# Substitutions in a minibinder against a Roadblock/LAMTOR2 domain-containing protein

The binder covered an exposed strand edge of a Roadblock/LAMTOR2 domain-containing protein, together with the neighbouring loops and largely hydrophobic helical surfaces. All structures and outcomes here were computed; none was measured.

Target: MPRGRKRRVKTMNVKKLTNATKILKEDLGEALIATDIWATQDGQSIVGINTQPQACALFNRITNYLAEALKASGFPELGRYYFIDLAENHMVVIIPLGTYQWGILLDTTKMQLGLLLNVVLPNALTAFTEAAAE

Starting binder (92 residues): DELIEALEKVLKKAKKARKKGKKKGEVIIVIVTAPKSEKERKRKEKILREILEYAKKKKKESGGKKIIVIPVFLGGDINKELDDEFLDFIAQ

Predicted starting complex, target first:
Amino acid sequence: MPRGRKRRVKTMNVKKLTNATKILKEDLGEALIATDIWATQDGQSIVGINTQPQACALFNRITNYLAEALKASGFPELGRYYFIDLAENHMVVIIPLGTYQWGILLDTTKMQLGLLLNVVLPNALTAFTEAAAE
Amino acid sequence: DELIEALEKVLKKAKKARKKGKKKGEVIIVIVTAPKSEKERKRKEKILREILEYAKKKKKESGGKKIIVIPVFLGGDINKELDDEFLDFIAQ
């Protein structure tokens, strides 16, 4: 274990974060292609399913850029999610939560957007917020 | 490059549409790549409409917290009518 300064039981956070990804997998089933939770500081994946380290680094930079552009333009802060619609029926959802970010890659042909917006993402945000707060 | 230019363009337009003095809230950004077919265009437009309707519902439920949805189009516009709907929501 690291020396106890951020004694912050990283191991405990990892378990809670891993559980959050399992809940996400249960909610999305086959629509979930990949997911990673990473540290905002450096874009390094902490937990995930079908982890995509290069994608984590990319989306970490995009999140930082979006947040800075909004601030520079006098807009409110980047909210609870943002969405990237991609080619070939793929979508990425990013949940930026301070110290951590959660990226979710989806197959849009295998899910209903209403279910994603009204059930899956709220459940994920709740679990993520509880895990990150600890 | 393309994201940076698209975002700067839409933020200028959104800032102009947004009333001065509006303050707190959150921003939901939806980045959309250029569709390769009319079928893909319709799908992307449907996604954007569903996200906008979700945001309208959440604004109503929040009792005053402002939610702003900013669509960022990479490689062109999807639809003028839809673009106007987003700008109208931003202006509220």

Binder strand 1 paired with the target's backbone from E77 to D85. Binder helix 1 lay along target I62, Y65, L66, A69 and F75, while helix 2 reached target D85, F83, L113 and L117. Each mutant was made from, and compared with, the best design so far. Below, residues belong to the binder unless assigned to the target.

## 1. I4S/K58R

I4, in helix 1, rested against target Y65; K58, in helix 2, had no consistent partner. The mutant was a large predicted improvement and became the best design so far. S4 hydrogen-bonded to target Y65, and R58 lay against target R80 despite their shared charge. E26 also gained a hydrogen bond to that arginine's backbone. The tyrosine may suit a small polar partner, but neither substitution was tested alone.

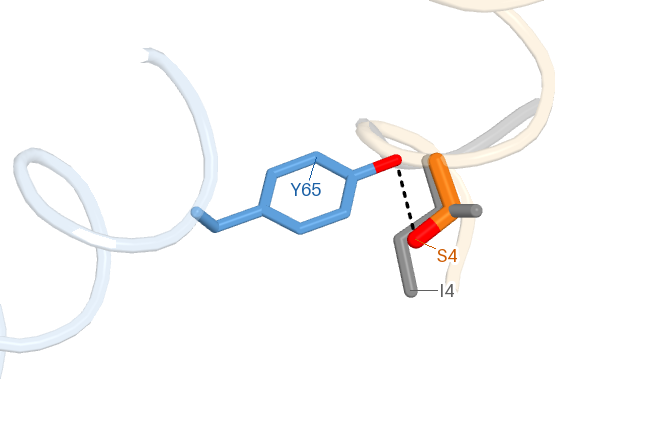
I4S beside target Y65, with the old side chain gray, the new one orange and target residues blue. In every panel, a dashed line is a polar contact in that particular model; the discussion ignores those that don't recur across predictions.

## 2. E26Q

E26, in strand 1, touched target G79 and formed a salt bridge and a hydrogen bond with target R80. E26Q was expected to weaken binding and was discarded. Glutamine kept only the glycine contact, suggesting that the negative charge mattered.

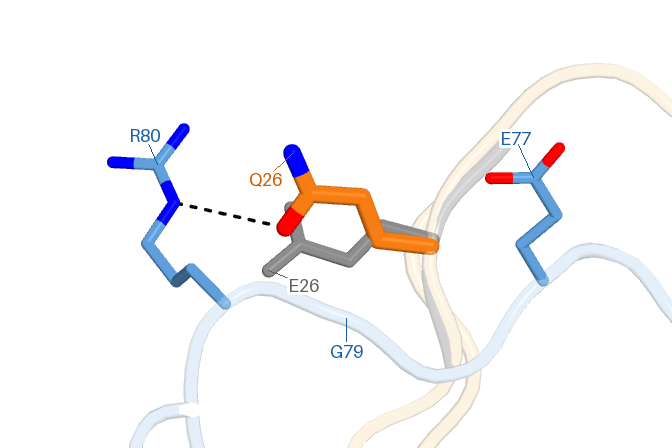
E26Q with target E77, G79 and R80.

## 3. K15M

K15, in helix 1, leaned on target F75. Predicted affinity was essentially flat, and lysine was retained. Methionine touched target S73 as well as F75; either long side chain could apparently cover the ring.

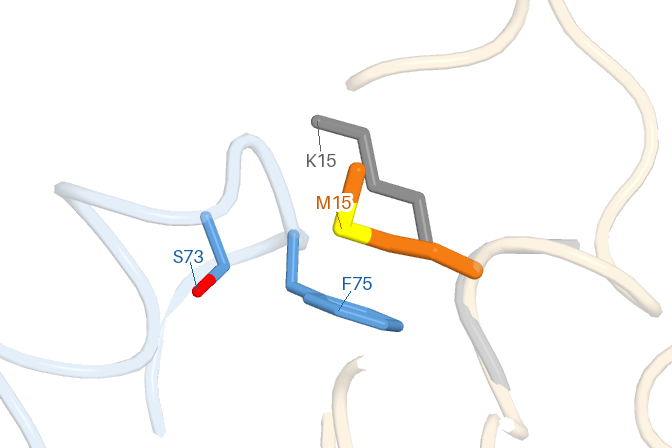
K15M with target S73 and F75.

## 4. V69A

V69, in strand 2, made no lasting contact with the target. With V69A, predicted binding went up, and the substitution was carried forward. Alanine made no contact either, although K57 gained a hydrogen bond to target N118. Any benefit was probably indirect.

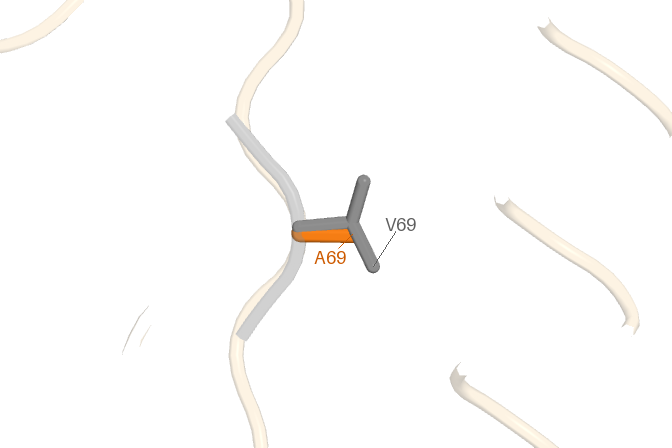
V69A, with no target residue near enough to draw.

## 5. E26Y/I67E

E26 held the salt bridge to target R80, while I67, in strand 2, had no regular partner. The pair was a large predicted regression. Y26 lost the bridge and E67 formed one to the same arginine, which apparently did not make up for the change.

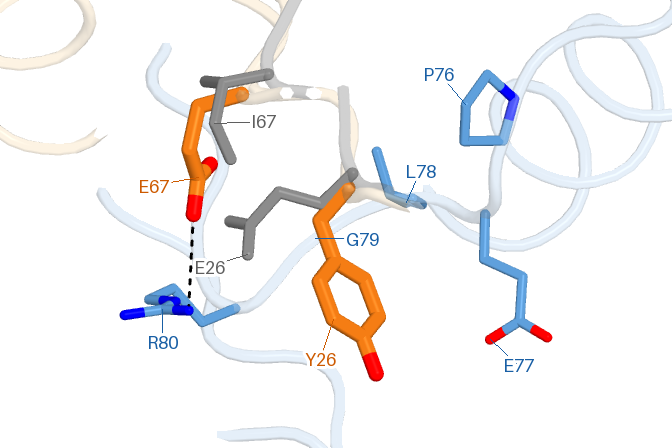
E26Y/I67E with target P76, E77, L78, G79 and R80.

## 6. D77E

The binder's D77 sat in a loop without persistent target contacts. D77E was expected to leave binding about the same and was not kept. Glutamate preserved the charge and likewise found no partner.

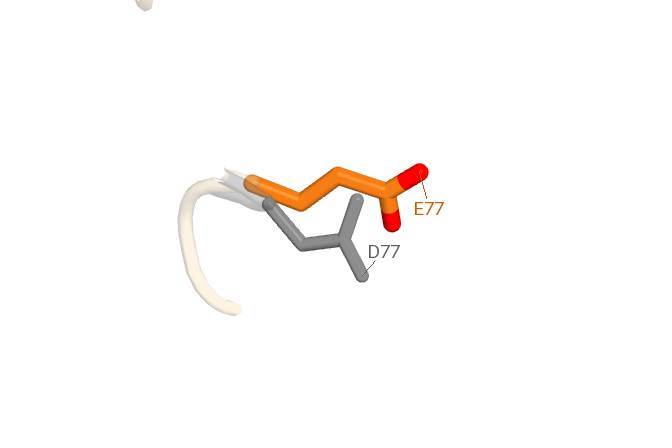
Binder D77E, with no target residue within drawing range.

## 7. L3S/G25A

L3, in helix 1, contacted target I62; G25, in the loop before strand 1, grazed target P76 and E77. Predicted affinity fell. Serine lost the hydrophobic contact, and V27 lost its backbone hydrogen bond to target E77. Either loss could have contributed.

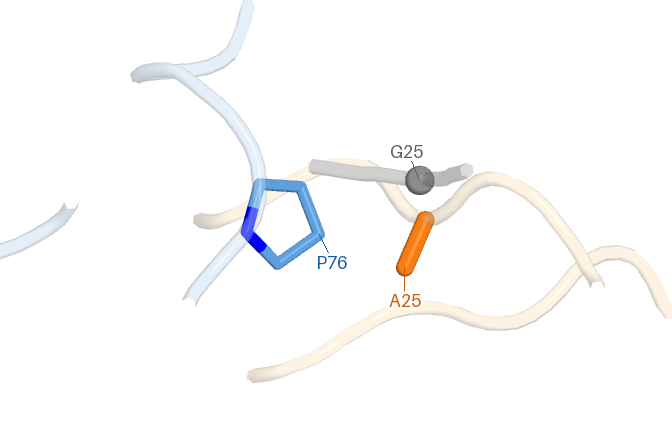
G25A beside target P76.

## 8. S4R/G25E

S4 hydrogen-bonded to target Y65, and G25 skirted target P76 and E77. Modelled binding went down sharply. R4 lay against the tyrosine without the hydrogen bond, and E25 pressed on target P76. V27 again lost its bond to target E77, hinting that a side chain at position 25 disturbed strand pairing.

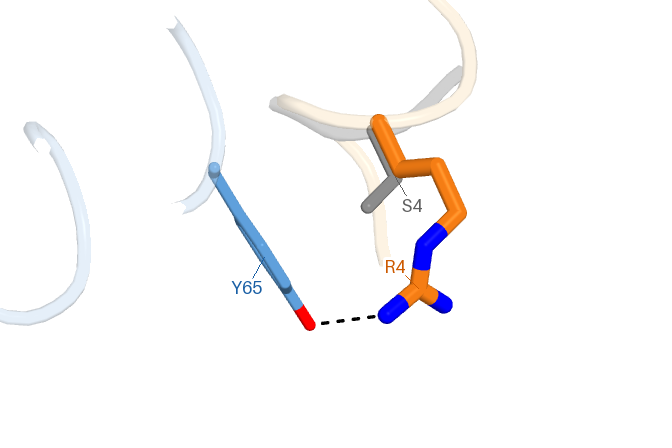
S4R beside target Y65.

## 9. V32L

V32, in strand 1, only brushed target D85. V32L was a predicted regression from the best design so far. Leucine made fuller contact with the aspartate, possibly crowding a charged group that R43 and K44 used for salt bridges.

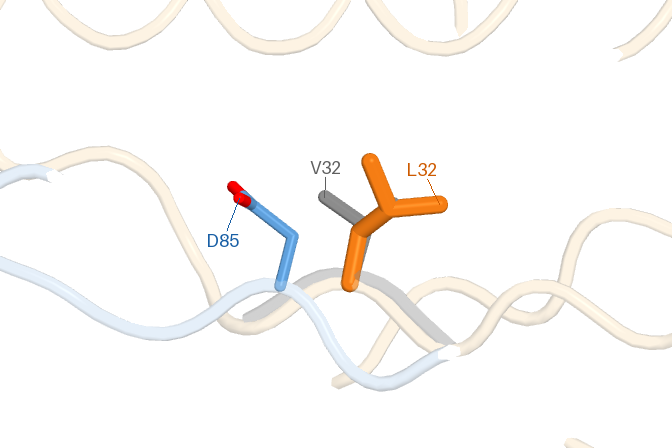
V32L beside target D85.

## 10. V30T

V30, in strand 1, lay against target F83. V30T was expected to have little effect on binding, and valine stayed. Threonine kept the contact, probably because it shares valine's branched shape and suits a strand.

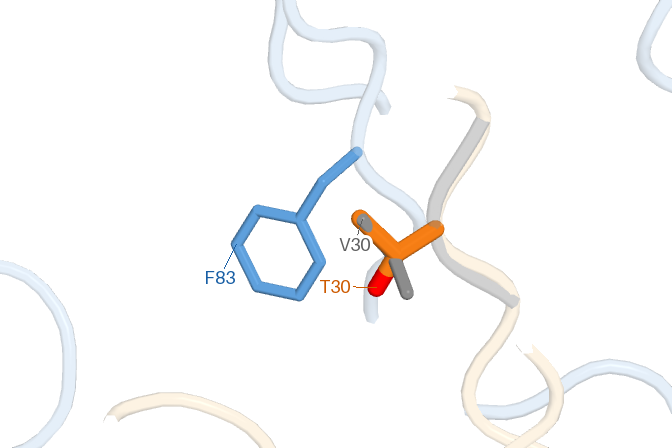
V30T beside target F83.

## 11. R43M/E50R

In helix 2, R43 formed a salt bridge with target D85 and a hydrogen bond with target N89, while E50 touched target L113. Predicted affinity declined. R50 preserved its contact, but M43 lost both polar interactions, making it the likelier, though unproven, cause.

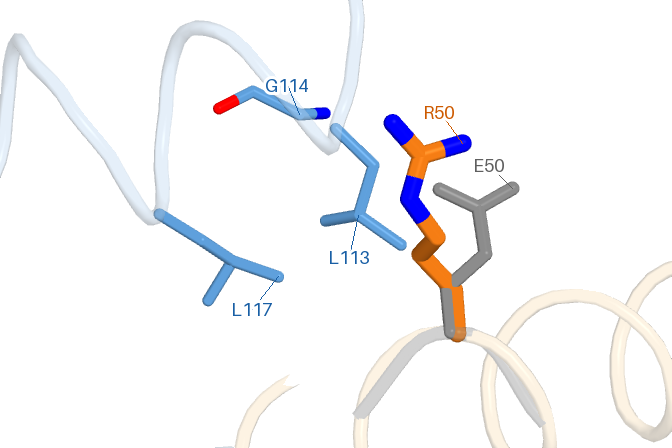
E50R with target L113, G114 and L117.

## 12. I29S/R58E

I29, in strand 1, nestled among target L66, L70 and L78; R58 adjoined target R80. Computed binding dropped steeply. Serine kept the backbone hydrogen bond to target F83 but lost the leucine contacts. That loss of hydrophobic filling probably outweighed any benefit from E58's new salt bridge to target R80.

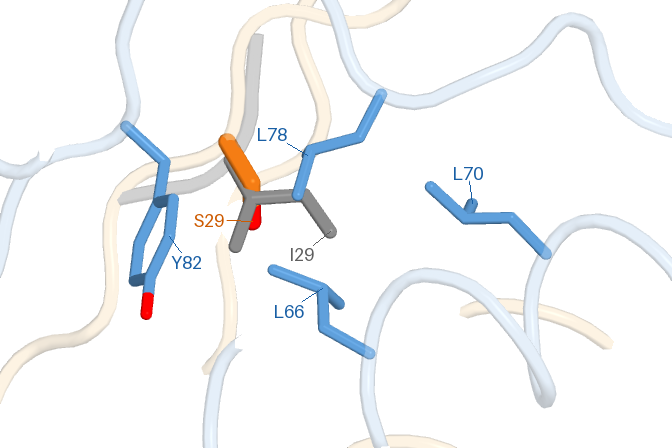
I29S with target L66, L70, L78 and Y82.

## 13. R18M/K66M

Both residues sat in loops: R18 touched target F75 and hydrogen-bonded to the backbone of target G74, while K66 touched target P76. The mutant was a predicted improvement and became the best design so far. The methionines kept the ring contacts; the bond to target G74 disappeared, and K15 gained one to the backbone of target S73. Uncharged side chains may better suit this hydrophobic loop, although their separate contributions were unresolved.

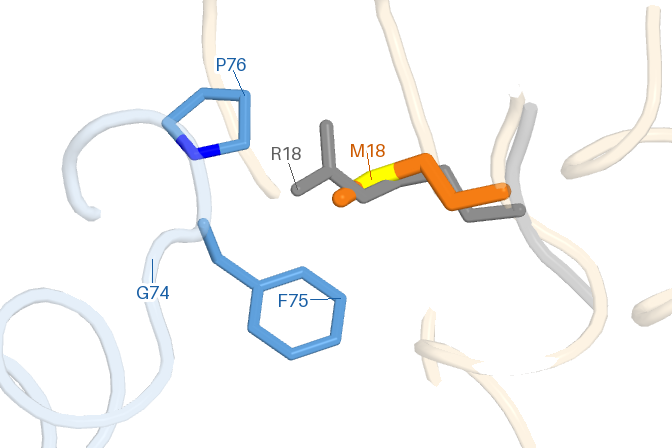
R18M with target G74, F75 and P76.

## 14. E26D

E26 still touched target G79 and paired with target R80. E26D was expected to reduce binding. Aspartate kept the charge but lost the salt bridge, suggesting that glutamate's extra reach mattered too.

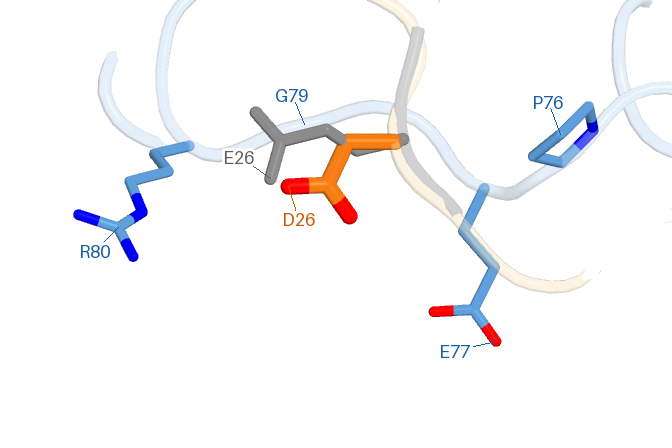
E26D with target P76, E77, G79 and R80.

## 15. E40N/Y54F

In helix 2, E40 lightly touched target L86, A87 and E88, while Y54 rested on target L117. Predicted affinity was lower. N40 lost touch with the target, and F54 added a contact with target Y81. T33 and K44 lost hydrogen bonds to the target's backbone around D85, a possible cause that could not be traced to either substitution.

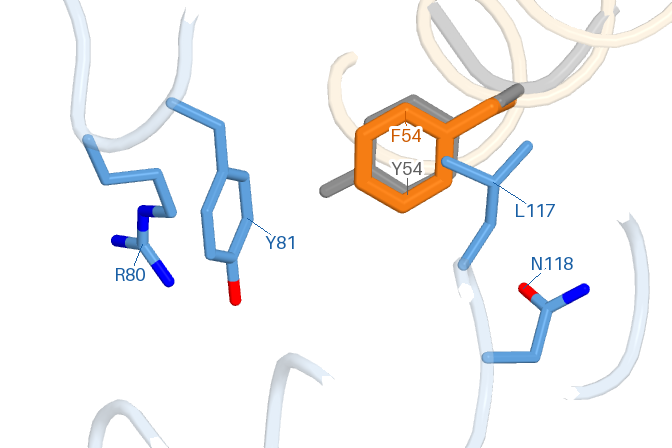
Y54F with target R80, Y81, L117 and N118.

## 16. K24I/M66E

The loop residues K24 and M66 both met target P76, K24 only marginally. Predicted binding went down substantially. I24 settled against the proline, E66 lost contact, and V27 lost its backbone bond to target E77. Glutamate may fit this nonpolar spot poorly, though K24I could also have contributed.

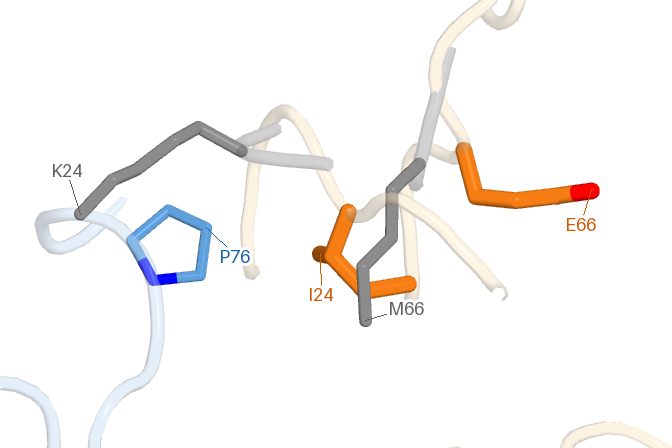
K24I/M66E beside target P76, with the old binder overlaid on the new pose.

## 17. A14I/R43Y

A14, in helix 1, touched target F75; R43 bonded to target D85, L86 and N89. The mutant was a large predicted regression. I14 kept its contact, while Y43 gave up those polar bonds and hydrogen-bonded to target T108. E26 also lost its salt bridge. Both the missing charge at 43 and the added bulk at 14 were plausible causes.

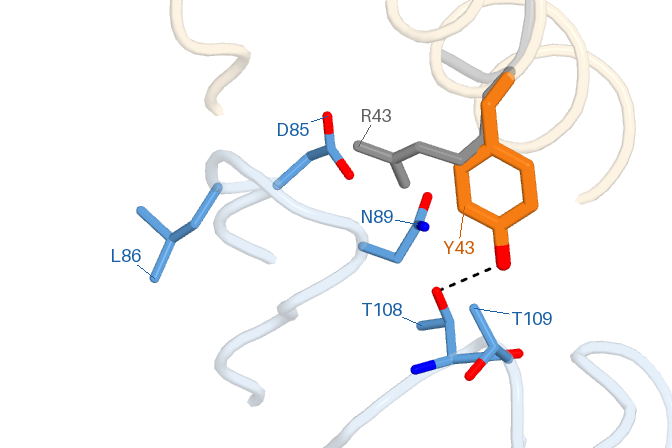
R43Y with target D85, L86, N89, T108 and T109.

## 18. L3I/E26D

L3 contacted target I62, and E26 paired with target R80. These substitutions were expected to weaken binding greatly. D26 again lost the salt bridge. The decline exceeded that of E26D alone, implicating L3I as well, although the contacts did not explain why: isoleucine still touched target I62.

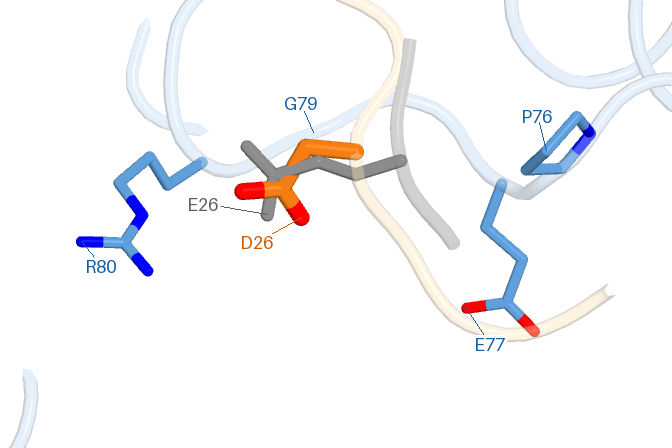
E26D shown alongside target P76, E77, G79 and R80.

## 19. K15P/G25I

K15 touched target F75 and hydrogen-bonded to the backbone of target S73; G25 grazed target P76 and E77. Predicted affinity fell markedly. Proline lost both interactions and may have distorted helix 1. I25 contacted target P76, and, as with every replacement of G25, V27 lost its bond to target E77.

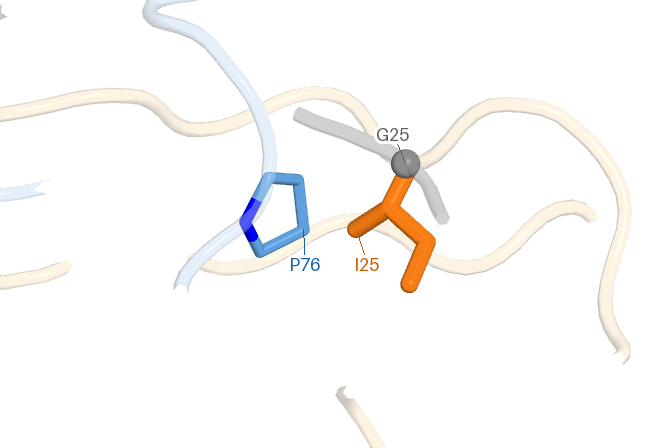
G25I beside target P76.

## The resulting design

The best design overall came from mutant 13 and carried I4S/R18M/K58R/K66M/V69A. It had a confidently modelled interface and was predicted to bind far better than the starting binder.

Final binder: DELSEALEKVLKKAKKAMKKGKKKGEVIIVIVTAPKSEKERKRKEKILREILEYAKKRKKESGGKMIIAIPVFLGGDINKELDDEFLDFIAQ

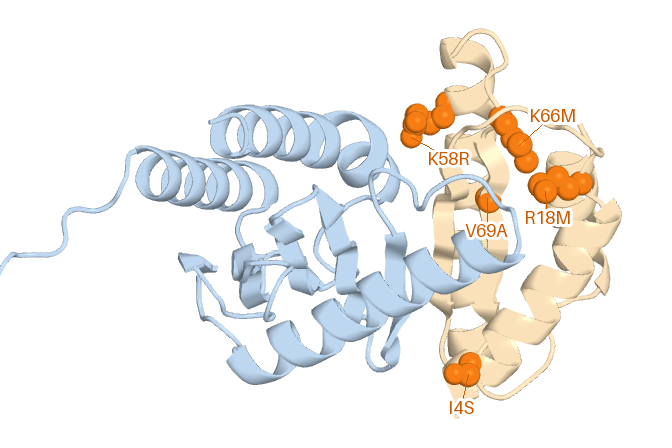
The final complex, with the target pale blue, the binder pale orange and side chains that differ from the start as orange spheres.

## What the predictions favored

The predictions favored a binder strand paired with the target's edge through V27, I29, I31 and T33, with a hydrophobic side chain at 29 reaching target L66 and L78. Valine or threonine at 30 suited target F83. Along helix 1, the preferred arrangement placed leucine at 3 against target I62, serine at 4 by target Y65, and leucines at 7 and 11 on the same target helix. Methionines at 18 and 66 covered target F75 and P76, and position 15 tolerated lysine or methionine. Alanine was preferred to valine at 69, away from the interface.

Charge was favored at specific sites: glutamate at 26 for target R80, where neither glutamine nor aspartate sufficed, and R43 and K44 for target D85.

The predictions argued against extra bulk at 32 and, from combined substitutions only, against replacing G25 or R43, or introducing serine at 29, proline at 15 or glutamate at 66. New salt bridges from 58 or 67 did not rescue mutants that had lost established contacts.